# Changing a minibinder against a Chitiniphilus thioesterase

The target is a thioesterase from Chitiniphilus.

Target sequence: MPRIKIEPPAHVEYSVTLQVRASDLNYGGHLANHALLTLLQEARLGWLASHGLSETGADGHPGIILGDLAVCFASEAFLGEQLAIDVGVAEYTRVAVALRYAVREVATARLVATASTSCVFFDYHSRKVVPVPQSLKSTQSSGTSAASR

Starting binder: GKSLTLIAKLEAKLEGEDYYYLLNIDAEKDEDGNVMIEIEIFEFDDKGEQKNPGSLFIYRDFDKAEKFLEELFKDQDEETKEALKKFLDEIRR

The two are predicted to dock like this:
Amino acid sequence: MPRIKIEPPAHVEYSVTLQVRASDLNYGGHLANHALLTLLQEARLGWLASHGLSETGADGHPGIILGDLAVCFASEAFLGEQLAIDVGVAEYTRVAVALRYAVREVATARLVATASTSCVFFDYHSRKVVPVPQSLKSTQSSGTSAASR
Amino acid sequence: GKSLTLIAKLEAKLEGEDYYYLLNIDAEKDEDGNVMIEIEIFEFDDKGEQKNPGSLFIYRDFDKAEKFLEELFKDQDEETKEALKKFLDEIRR
């Protein structure tokens, strides 16, 4: 069985810095594996918002349904550490985007995790899968950074 | 939901060392009755020391999860592959 790896995003489109909080820790005193998923969600929400989108959608814009998720943990993270989360697009299909993530501790650049999520665009009013918004396919998009939380 | 814990042996080709994966496989149904499969994978050495924090996979497509797990276990012993197949057959029901 080969060692499992997820590559970082080839092109970073969005970054956010988030701090490891006490509520994020497991019993052993480091970032819980499932707590990382919440931090990735905040980064994904920021990326969506930088394109005028949200997970639940609004008039004129679809929401998303999360499909598959994968995380490879490279190192532990500890209370009070600042984590930079880089988000990029690996692939667009007609109805979905594959996002790639890299999570690094800011002070040392230590890799904490890499991740991948698939996001299917979905109109929650009609309950139908819809095409990827054209605004996301633009090569003219600028990267956006958010303040730490 | 149903769960299965498997131990799979692998050799790290770059280092020539044996590594073992412990896989926790949990299957649950969401509110709409769709199956969700969560796979936690932990890596440890011959001494039982965890080498890395691990990996996490969540599939909301049973066929994709099945293919992933069958590919991961294709080179494992028959007893392990039979346990996986039995578990997956029970979830598909």
């Amino acid at each position: 069985m080969p060692r499992i790896k997820i590559e970082p995003p080839a092109h970073v489109e969005y970054s956010v810095t988030l701090q490891v909080r006490a509520s994020d820790l497991n019993y052993g005193g480091h970032l819980a594996n499932h707590a990382l998923l919440t931090l990735l969600q905040e980064a994904r929400l920021g990326w969506l918002a930088s394109h005028g989108l949200s997970e639940t959608g609004a008039d004129g814009h679809p929401g998303i349904i999360l499909g598959d998720l994968a995380v490879c943990f490279a190192s532990e993270a500890f209370l009070g550490e600042q984590l930079a989360i880089d988000v990029g697009v690996a692939e667009y299909t007609r109805v979905a985007v594959a996002l790639r993530y890299a999570v690094r501790e800011v002070a040392t650049a230590r890799l904490v995790a890499t991740a991948s999520t698939s996001c299917v665009f979905f109109d929650y009013h009609s309950r139908k899968v819809v095409p990827v918004p054209q605004s996301l396919k633009s090569t003219q998009s600028s990267g956006t950074s958010a303040a730490s939380r | 939901g149903k769960s299965l814990t498997l131990i799979a042996k692998l050799e790290a080709k770059l280092e020539g060392e044996d590594y073992y994966y412990l896989l926790n496989i949990d299957a649950e149904k969401d509110e709409d009755g769709n199956v969700m499969i969560e796979i936690e994978i932990f890596e440890f050495d011959d001494k039982g020391e965890q080498k890395n924090p691990g990996s996490l996979f969540i599939y909301r497509d049973f066929d994709k999860a099945e293919k992933f797990l069958e590919e991961l276990f294709k080179d494992q012993d028959e007893e392990t592959k039979e346990a996986l197949k039995k578990f997956l057959d029970e979830i598909r029901r």

Every structure and outcome here is computed, and nothing has been measured.

## Trial 1: serine 55 to phenylalanine

With Phe55 in place, predicted binding rises sharply. The position lies on the binder's fourth strand, which pairs backbone to backbone with a target strand. Serine rests only against target Cys72, whereas the ring also reaches target Ile4, probably burying hydrophobic surface that serine leaves open. Binder Glu17 also gains a salt bridge to target Arg3. This design becomes the incumbent.

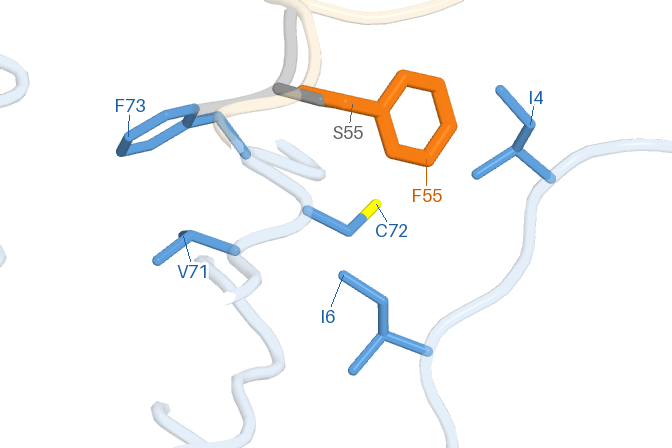
Serine 55 to phenylalanine near target Ile4, Ile6 and Cys72, with the old side chain gray, the new one orange and target residues blue. Here and below, any dashes link polar atoms that lie close in one sampled model; only those that persist from model to model count as bonds in the text.

## Trial 2: phenylalanine 57 to arginine

The model estimates that Arg57 greatly diminishes binding. Further along the same strand, binder Phe57 lies against target Ile4, Ile6 and Ala70, and arginine keeps only Ala70. A flexible, charged side chain seems a poor cover for this nonpolar patch. Phe57 stays.

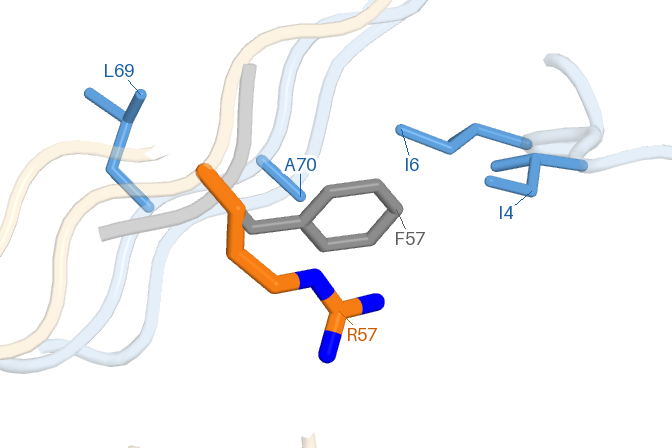
Phenylalanine 57 to arginine, with target Ile4, Ile6, Leu69 and Ala70.

## Trial 3: alanine 12 to tryptophan, glutamate 43 to tryptophan, tyrosine 59 to asparagine

With these changes, the binder is predicted to underperform the incumbent badly. In the incumbent, binder Ala12 touches target Met1, Glu43 pairs with target Arg3, and Tyr59 leans on target Asp68. The variant cannot be placed reliably on the target, so there are no new contacts to interpret or to single out a culprit. None of it is kept.

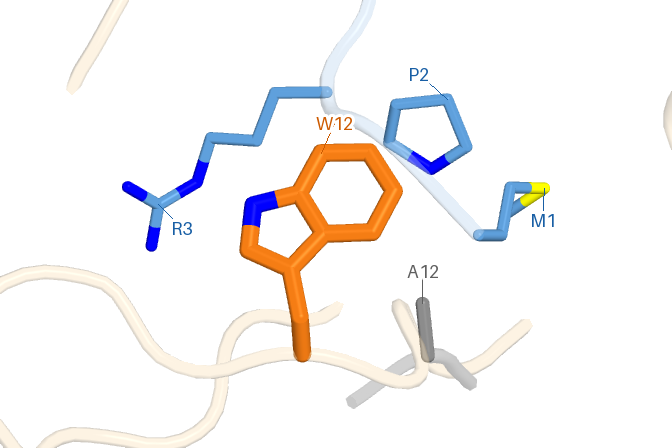
Alanine 12 to tryptophan, laid onto the earlier design's pose, with target Met1, Pro2 and Arg3.

## Trial 4: tyrosine 19 to phenylalanine, tyrosine 59 to phenylalanine, arginine 60 to asparagine

With Phe19, Phe59 and Asn60 in place, computed binding rises. In the loop after the fourth strand, binder Asn60 keeps the backbone hydrogen bond to target Asp68 and adds one to the backbone of target Gly67. Phe59 meets Asp68 as tyrosine does, while Phe19 gives up the hydrogen bond to the backbone of target Met1, where the binder's first strand now settles. Asparagine's short amide suits exposed backbone, but its share of the gain is not isolated. All three changes pass into the new incumbent.

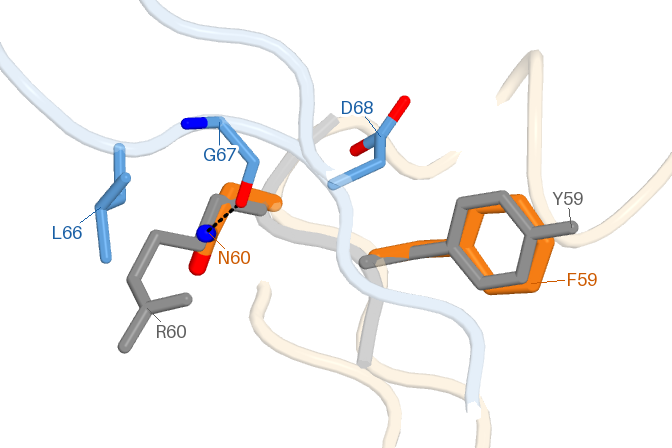
Arginine 60 to asparagine and tyrosine 59 to phenylalanine, with target Leu66, Gly67 and Asp68.

## Trial 5: lysine 9 to phenylalanine, leucine 10 to lysine, phenylalanine 55 to alanine

The model estimates that this combination weakens binding severely. Binder positions 9 and 10 let go of the target's N-terminus, and Ala55 only grazes the surface where the ring covers target Ile4, Ile6 and Cys72. Given the first trial, losing the ring is a likely cause, though the first strand may contribute. The incumbent stands.

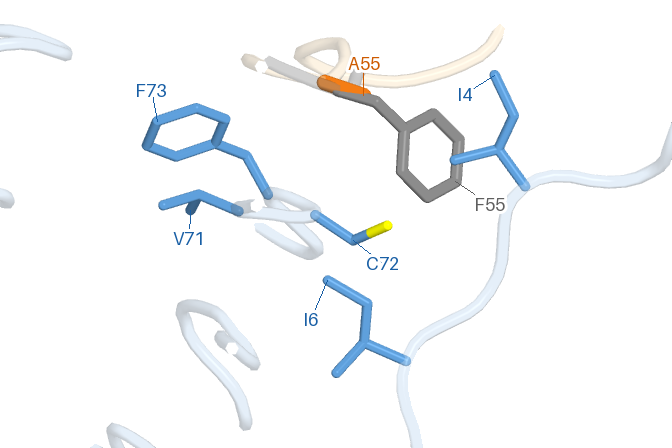
Phenylalanine 55 to alanine, with target Ile4, Ile6, Val71, Cys72 and Phe73.

## Trial 6: leucine 10 to methionine, phenylalanine 19 to valine, glutamate 43 to valine, aspartate 75 to leucine

With these changes, the binder roughly matches the incumbent in prediction. Binder Met10 only brushes target Met1, Val19 and Val43 lose touch with target Arg3, and Leu75 cannot make aspartate's hydrogen bond to the Met1 backbone. Meanwhile binder Ile41 and Leu72 pick up target Met1 and Pro2, respectively. The target's N-terminus appears able to trade partners, and even the Glu43 salt bridge looks dispensable here. Nothing is carried forward.

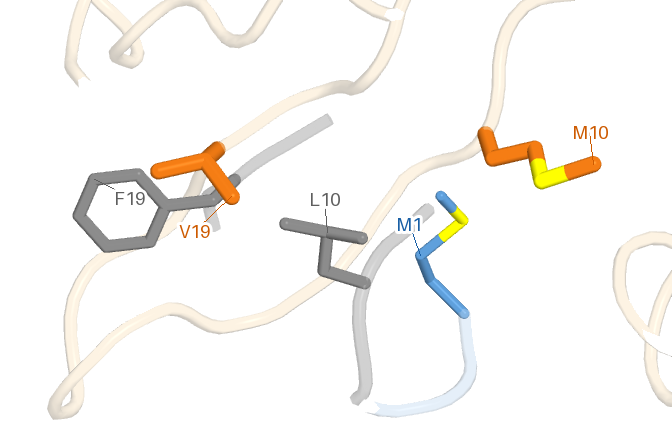
Leucine 10 to methionine and phenylalanine 19 to valine near target Met1, with the old binder laid onto the new pose.

## Trial 7: aspartate 26 to glutamate, methionine 36 to leucine, proline 53 to leucine, aspartate 61 to phenylalanine

With these four in place, predicted binding rises. Binder Pro53 touches target Cys72, but leucine lies along target Phe73 through Glu76 and forms a backbone hydrogen bond with Phe73. Unlike proline, it has an amide hydrogen to offer. At the strand's other end, binder Asp61 barely reaches target Asp68, a like charge, whereas Phe61 rests on target Gly67. Positions 26 and 36 make no lasting target contact before or after. Either end of the strand could explain the gain, and all four changes enter the incumbent.

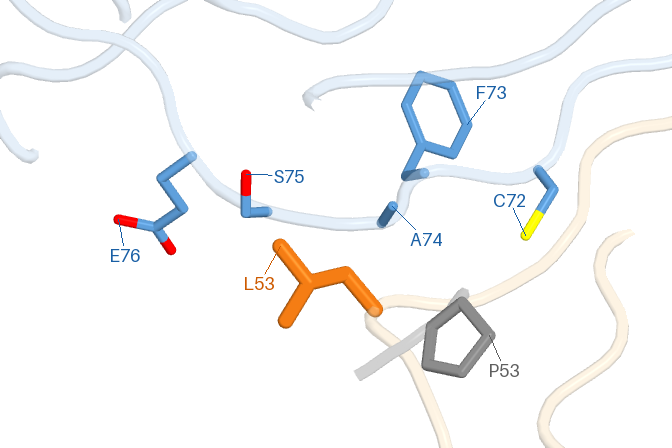
Proline 53 to leucine, with target Cys72 through Glu76.

## Trial 8: phenylalanine 55 to tryptophan, leucine 56 to alanine, phenylalanine 59 to tyrosine, glutamate 71 to histidine

The model estimates that this set greatly diminishes binding. Binder Trp55, Ala56 and Tyr59 all keep their predecessors' partners. His71, on the helix, loses a marginal touch on target Pro2, and binder Asn52 leaves target Cys72. The contacts do not explain so large a fall, although tryptophan may fit less well at 55. The set is dropped.

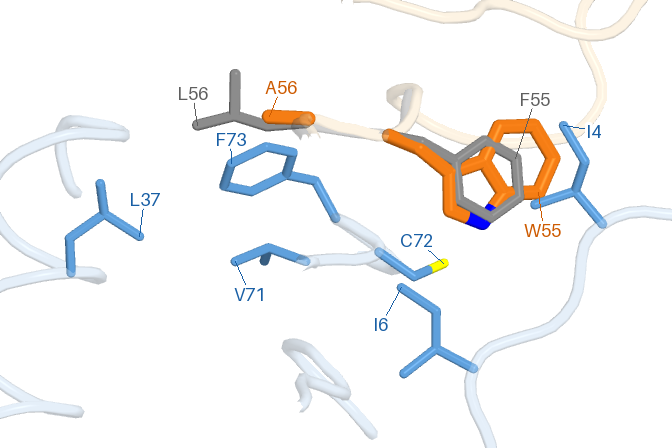
Phenylalanine 55 to tryptophan and leucine 56 to alanine, with target Ile4, Ile6, Leu37 and Val71 through Phe73.

## Trial 9: glycine 54 to phenylalanine, leucine 56 to methionine, isoleucine 58 to lysine

With these changes, the binder is expected to underperform the incumbent. Their backbone bonds to target Phe73, Val71 and Leu69 all survive, and binder Phe54 even adds packing against target Asn33 and Phe73. No lost contact accounts for the result. Crowding at 54 or a positive charge beside Leu69 are possibilities. The incumbent stays.

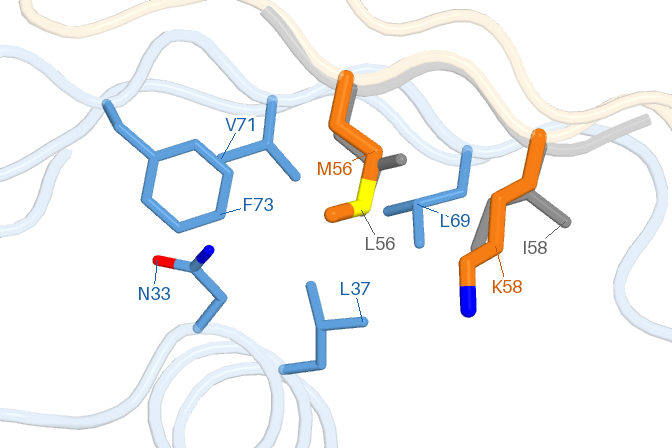
Leucine 56 to methionine and isoleucine 58 to lysine, with target Asn33, Leu37, Leu69, Val71 and Phe73.

## Trial 10: leucine 56 to alanine

With Ala56 alone in place, predicted binding stays about level. Like leucine, it bonds to the backbone of target Val71 and touches target Phe73. This binder position seems to work mainly through its main chain, so alanine by itself is unlikely to explain trial 8. Leu56 is retained.

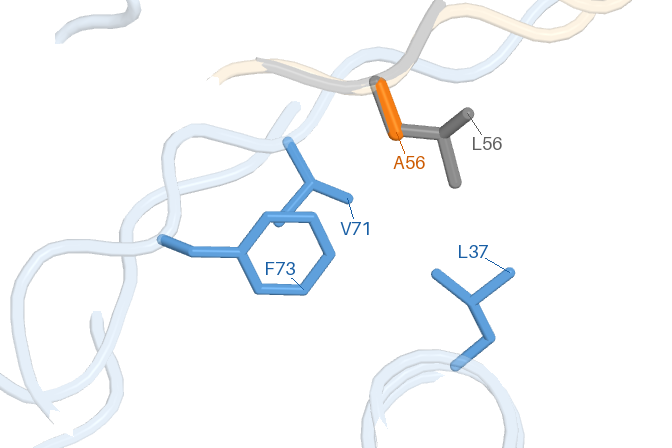
Leucine 56 to alanine, with target Leu37, Val71 and Phe73.

## Trial 11: glutamate 71 to arginine

The model estimates that Arg71 leaves binding essentially unchanged. Both side chains barely reach target Pro2 from the binder's helix, and with no charged target partner, reversing the charge presumably matters little. Glu71 remains.

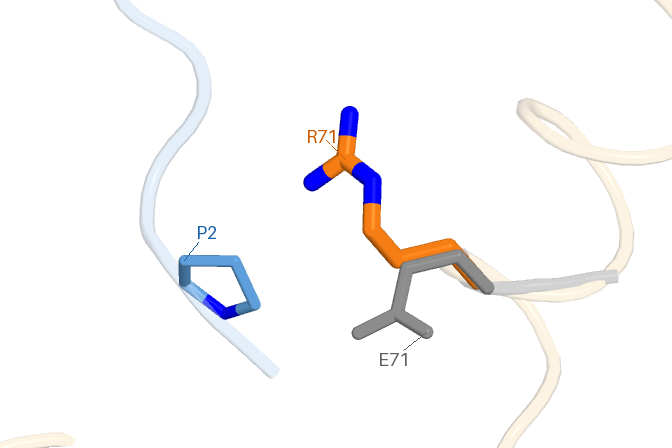
Glutamate 71 to arginine, with target Pro2.

## Trial 12: glutamate 11 to leucine, glutamate 43 to tryptophan, glycine 54 to glutamine

With these changes, the binder is predicted to fall far short of the incumbent. Binder Leu11 loses a faint contact with target Met1. Trp43 loses the salt bridge to target Arg3, and binder Glu17 and Phe19 release Arg3 too. Gln54 keeps its backbone bond and adds packing on target Phe73. Since valine at 43 is tolerated in trial 6, tryptophan's bulk is more suspect than the missing charge, though enlarging Gly54 may also cost. The changes are discarded.

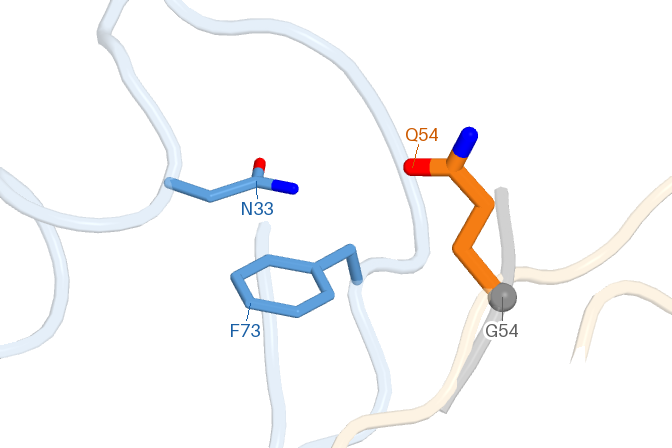
Glycine 54 to glutamine, with target Asn33 and Phe73.

## Trial 13: leucine 53 to glycine, isoleucine 58 to glutamate, asparagine 60 to tyrosine, glutamate 71 to aspartate

With this set in place, computed binding stays roughly level. Binder Gly53 and Glu58 shed their side-chain packing but keep their backbone bonds to target Phe73 and Leu69. Tyr60 swaps a hydrogen bond to target Leu66 for packing on Leu66 and Gly67, and Asp71 no longer reaches target Pro2. Backbone pairing may matter more than the side chains at 53 and 58, unless tyrosine offsets their loss. The incumbent is unchanged.

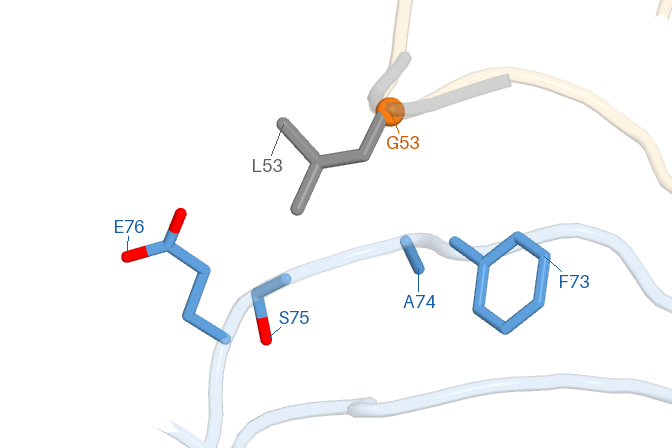
Leucine 53 to glycine, with target Phe73 through Glu76.

## Trial 14: glutamate 43 to aspartate

The model estimates that Asp43 makes little difference to binding. The shorter acid, on the binder's third strand, still forms the salt bridge with target Arg3, whose long side chain can probably adjust. Glu43 stays.

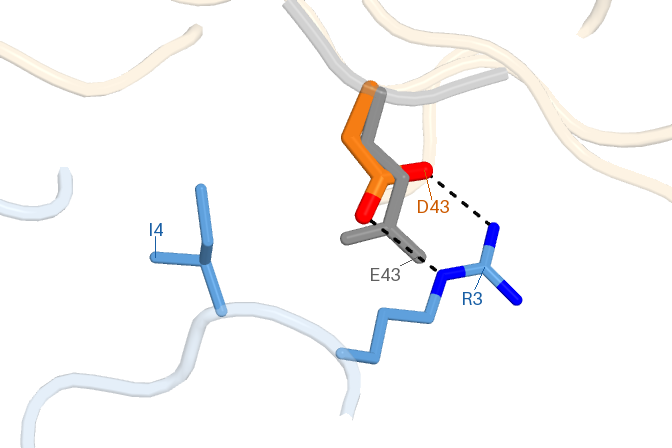
Glutamate 43 to aspartate, with target Arg3 and Ile4.

## Trial 15: phenylalanine 19 to aspartate, phenylalanine 59 to asparagine, phenylalanine 61 to histidine

With these changes, the binder is predicted to underperform the incumbent by a wide margin. Binder Asp19 trades packing on target Arg3 for a salt bridge, and Asn59 trades packing on target Asp68 for a hydrogen bond. His61 leaves target Gly67, binder Asn60 loses its backbone bond there, and binder Phe57 slips off target Ile4. The new polar pairs, which must compete with water, apparently cannot make up for these losses. The phenylalanines stay.

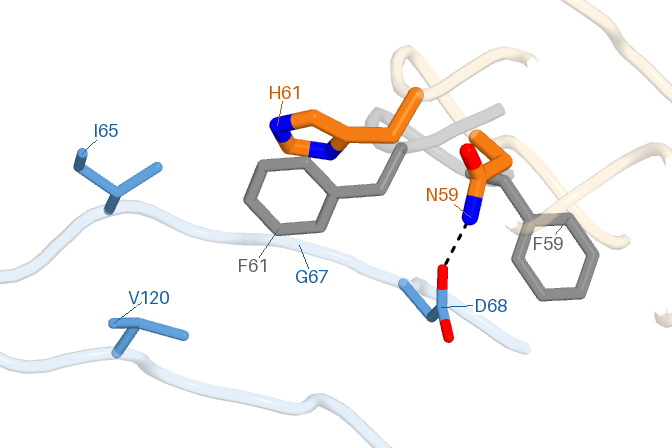
Phenylalanine 59 to asparagine and phenylalanine 61 to histidine, with target Ile65, Gly67, Asp68 and Val120.

## Trial 16: alanine 12 to arginine, leucine 56 to valine, isoleucine 58 to leucine, leucine 72 to phenylalanine

With these four in place, predicted binding holds about level. Binder Val56 and Leu58 preserve the pairing and packing along the target strand, and Phe72 covers target Met1 and Ile4 as leucine does. Arg12 only skims Met1, which also loses other binder partners, again suggesting a forgiving contact. None is adopted.

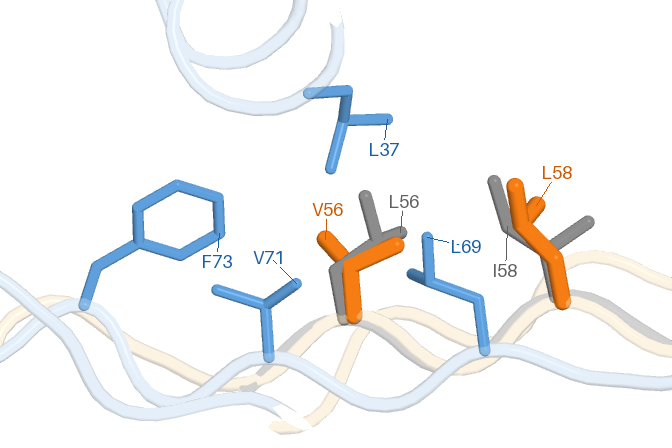
Leucine 56 to valine and isoleucine 58 to leucine, with target Leu37, Leu69, Val71 and Phe73.

## Trial 17: phenylalanine 19 to lysine, phenylalanine 55 to alanine, asparagine 60 to arginine

The model estimates that these changes sharply diminish binding. Binder Ala55 keeps target Cys72 but loses Ile4 and Ile6. Lys19 leaves target Arg3, perhaps repelled, and the salt bridges from binder Glu17 and Glu43 disappear. Arg60 keeps the backbone bond to target Gly67. The loss at 55 echoes trial 5, though again it is not isolated, and the incumbent stands.

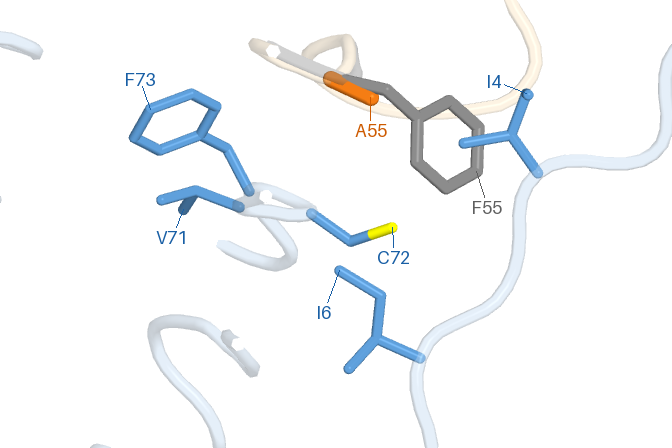
Phenylalanine 55 to alanine, with target Ile4, Ile6, Val71, Cys72 and Phe73.

## The final design

The best design is the one from trial 7, predicted to bind far better than the start, with a confidently modelled interface. It carries Phe19, Glu26, Leu36, Leu53, Phe55, Phe59, Asn60 and Phe61.

Final binder: GKSLTLIAKLEAKLEGEDFYYLLNIEAEKDEDGNVLIEIEIFEFDDKGEQKNLGFLFIFNFFDKAEKFLEELFKDQDEETKEALKKFLDEIRR

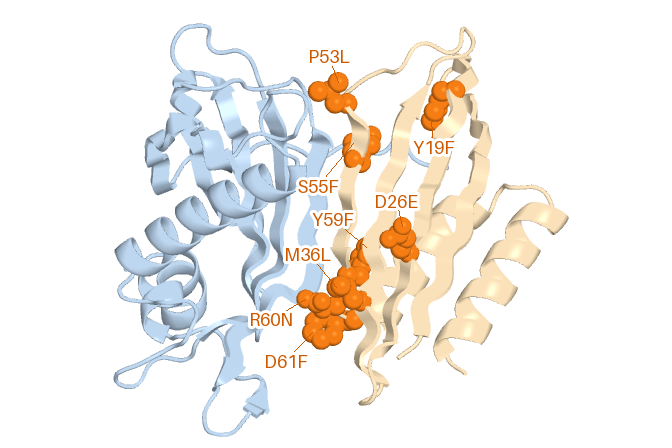
The final complex, with the target pale blue, the binder pale orange and side chains that differ from the start as orange spheres.

## What this target wants

The predictions favor a binder strand, residues 53 to 60, paired backbone to backbone with the target from Phe73 to Gly67. The clearest side-chain preferences, each tested alone, are for phenylalanine at binder 55 and 57, covering target Ile4, Ile6, Ala70 and Cys72. Combined changes tentatively support aromatic rings at binder 59 and 61, a residue other than proline at 53, and glycine at 54. Position 56 accepts smaller nonpolar residues, and 58 and 60 allow some variety.

Around target Arg3, the favored design has acids at binder 17 and 43 and a ring at 19, though individual contacts there and at target Met1 appear replaceable.

The predictions argue against a small residue at 55 or arginine at 57. Less certainly, since these come only in combinations, they disfavor tryptophan at 43 or 55, a large side chain at 54, lysine at 58, asparagine at 59 and a charge at 19.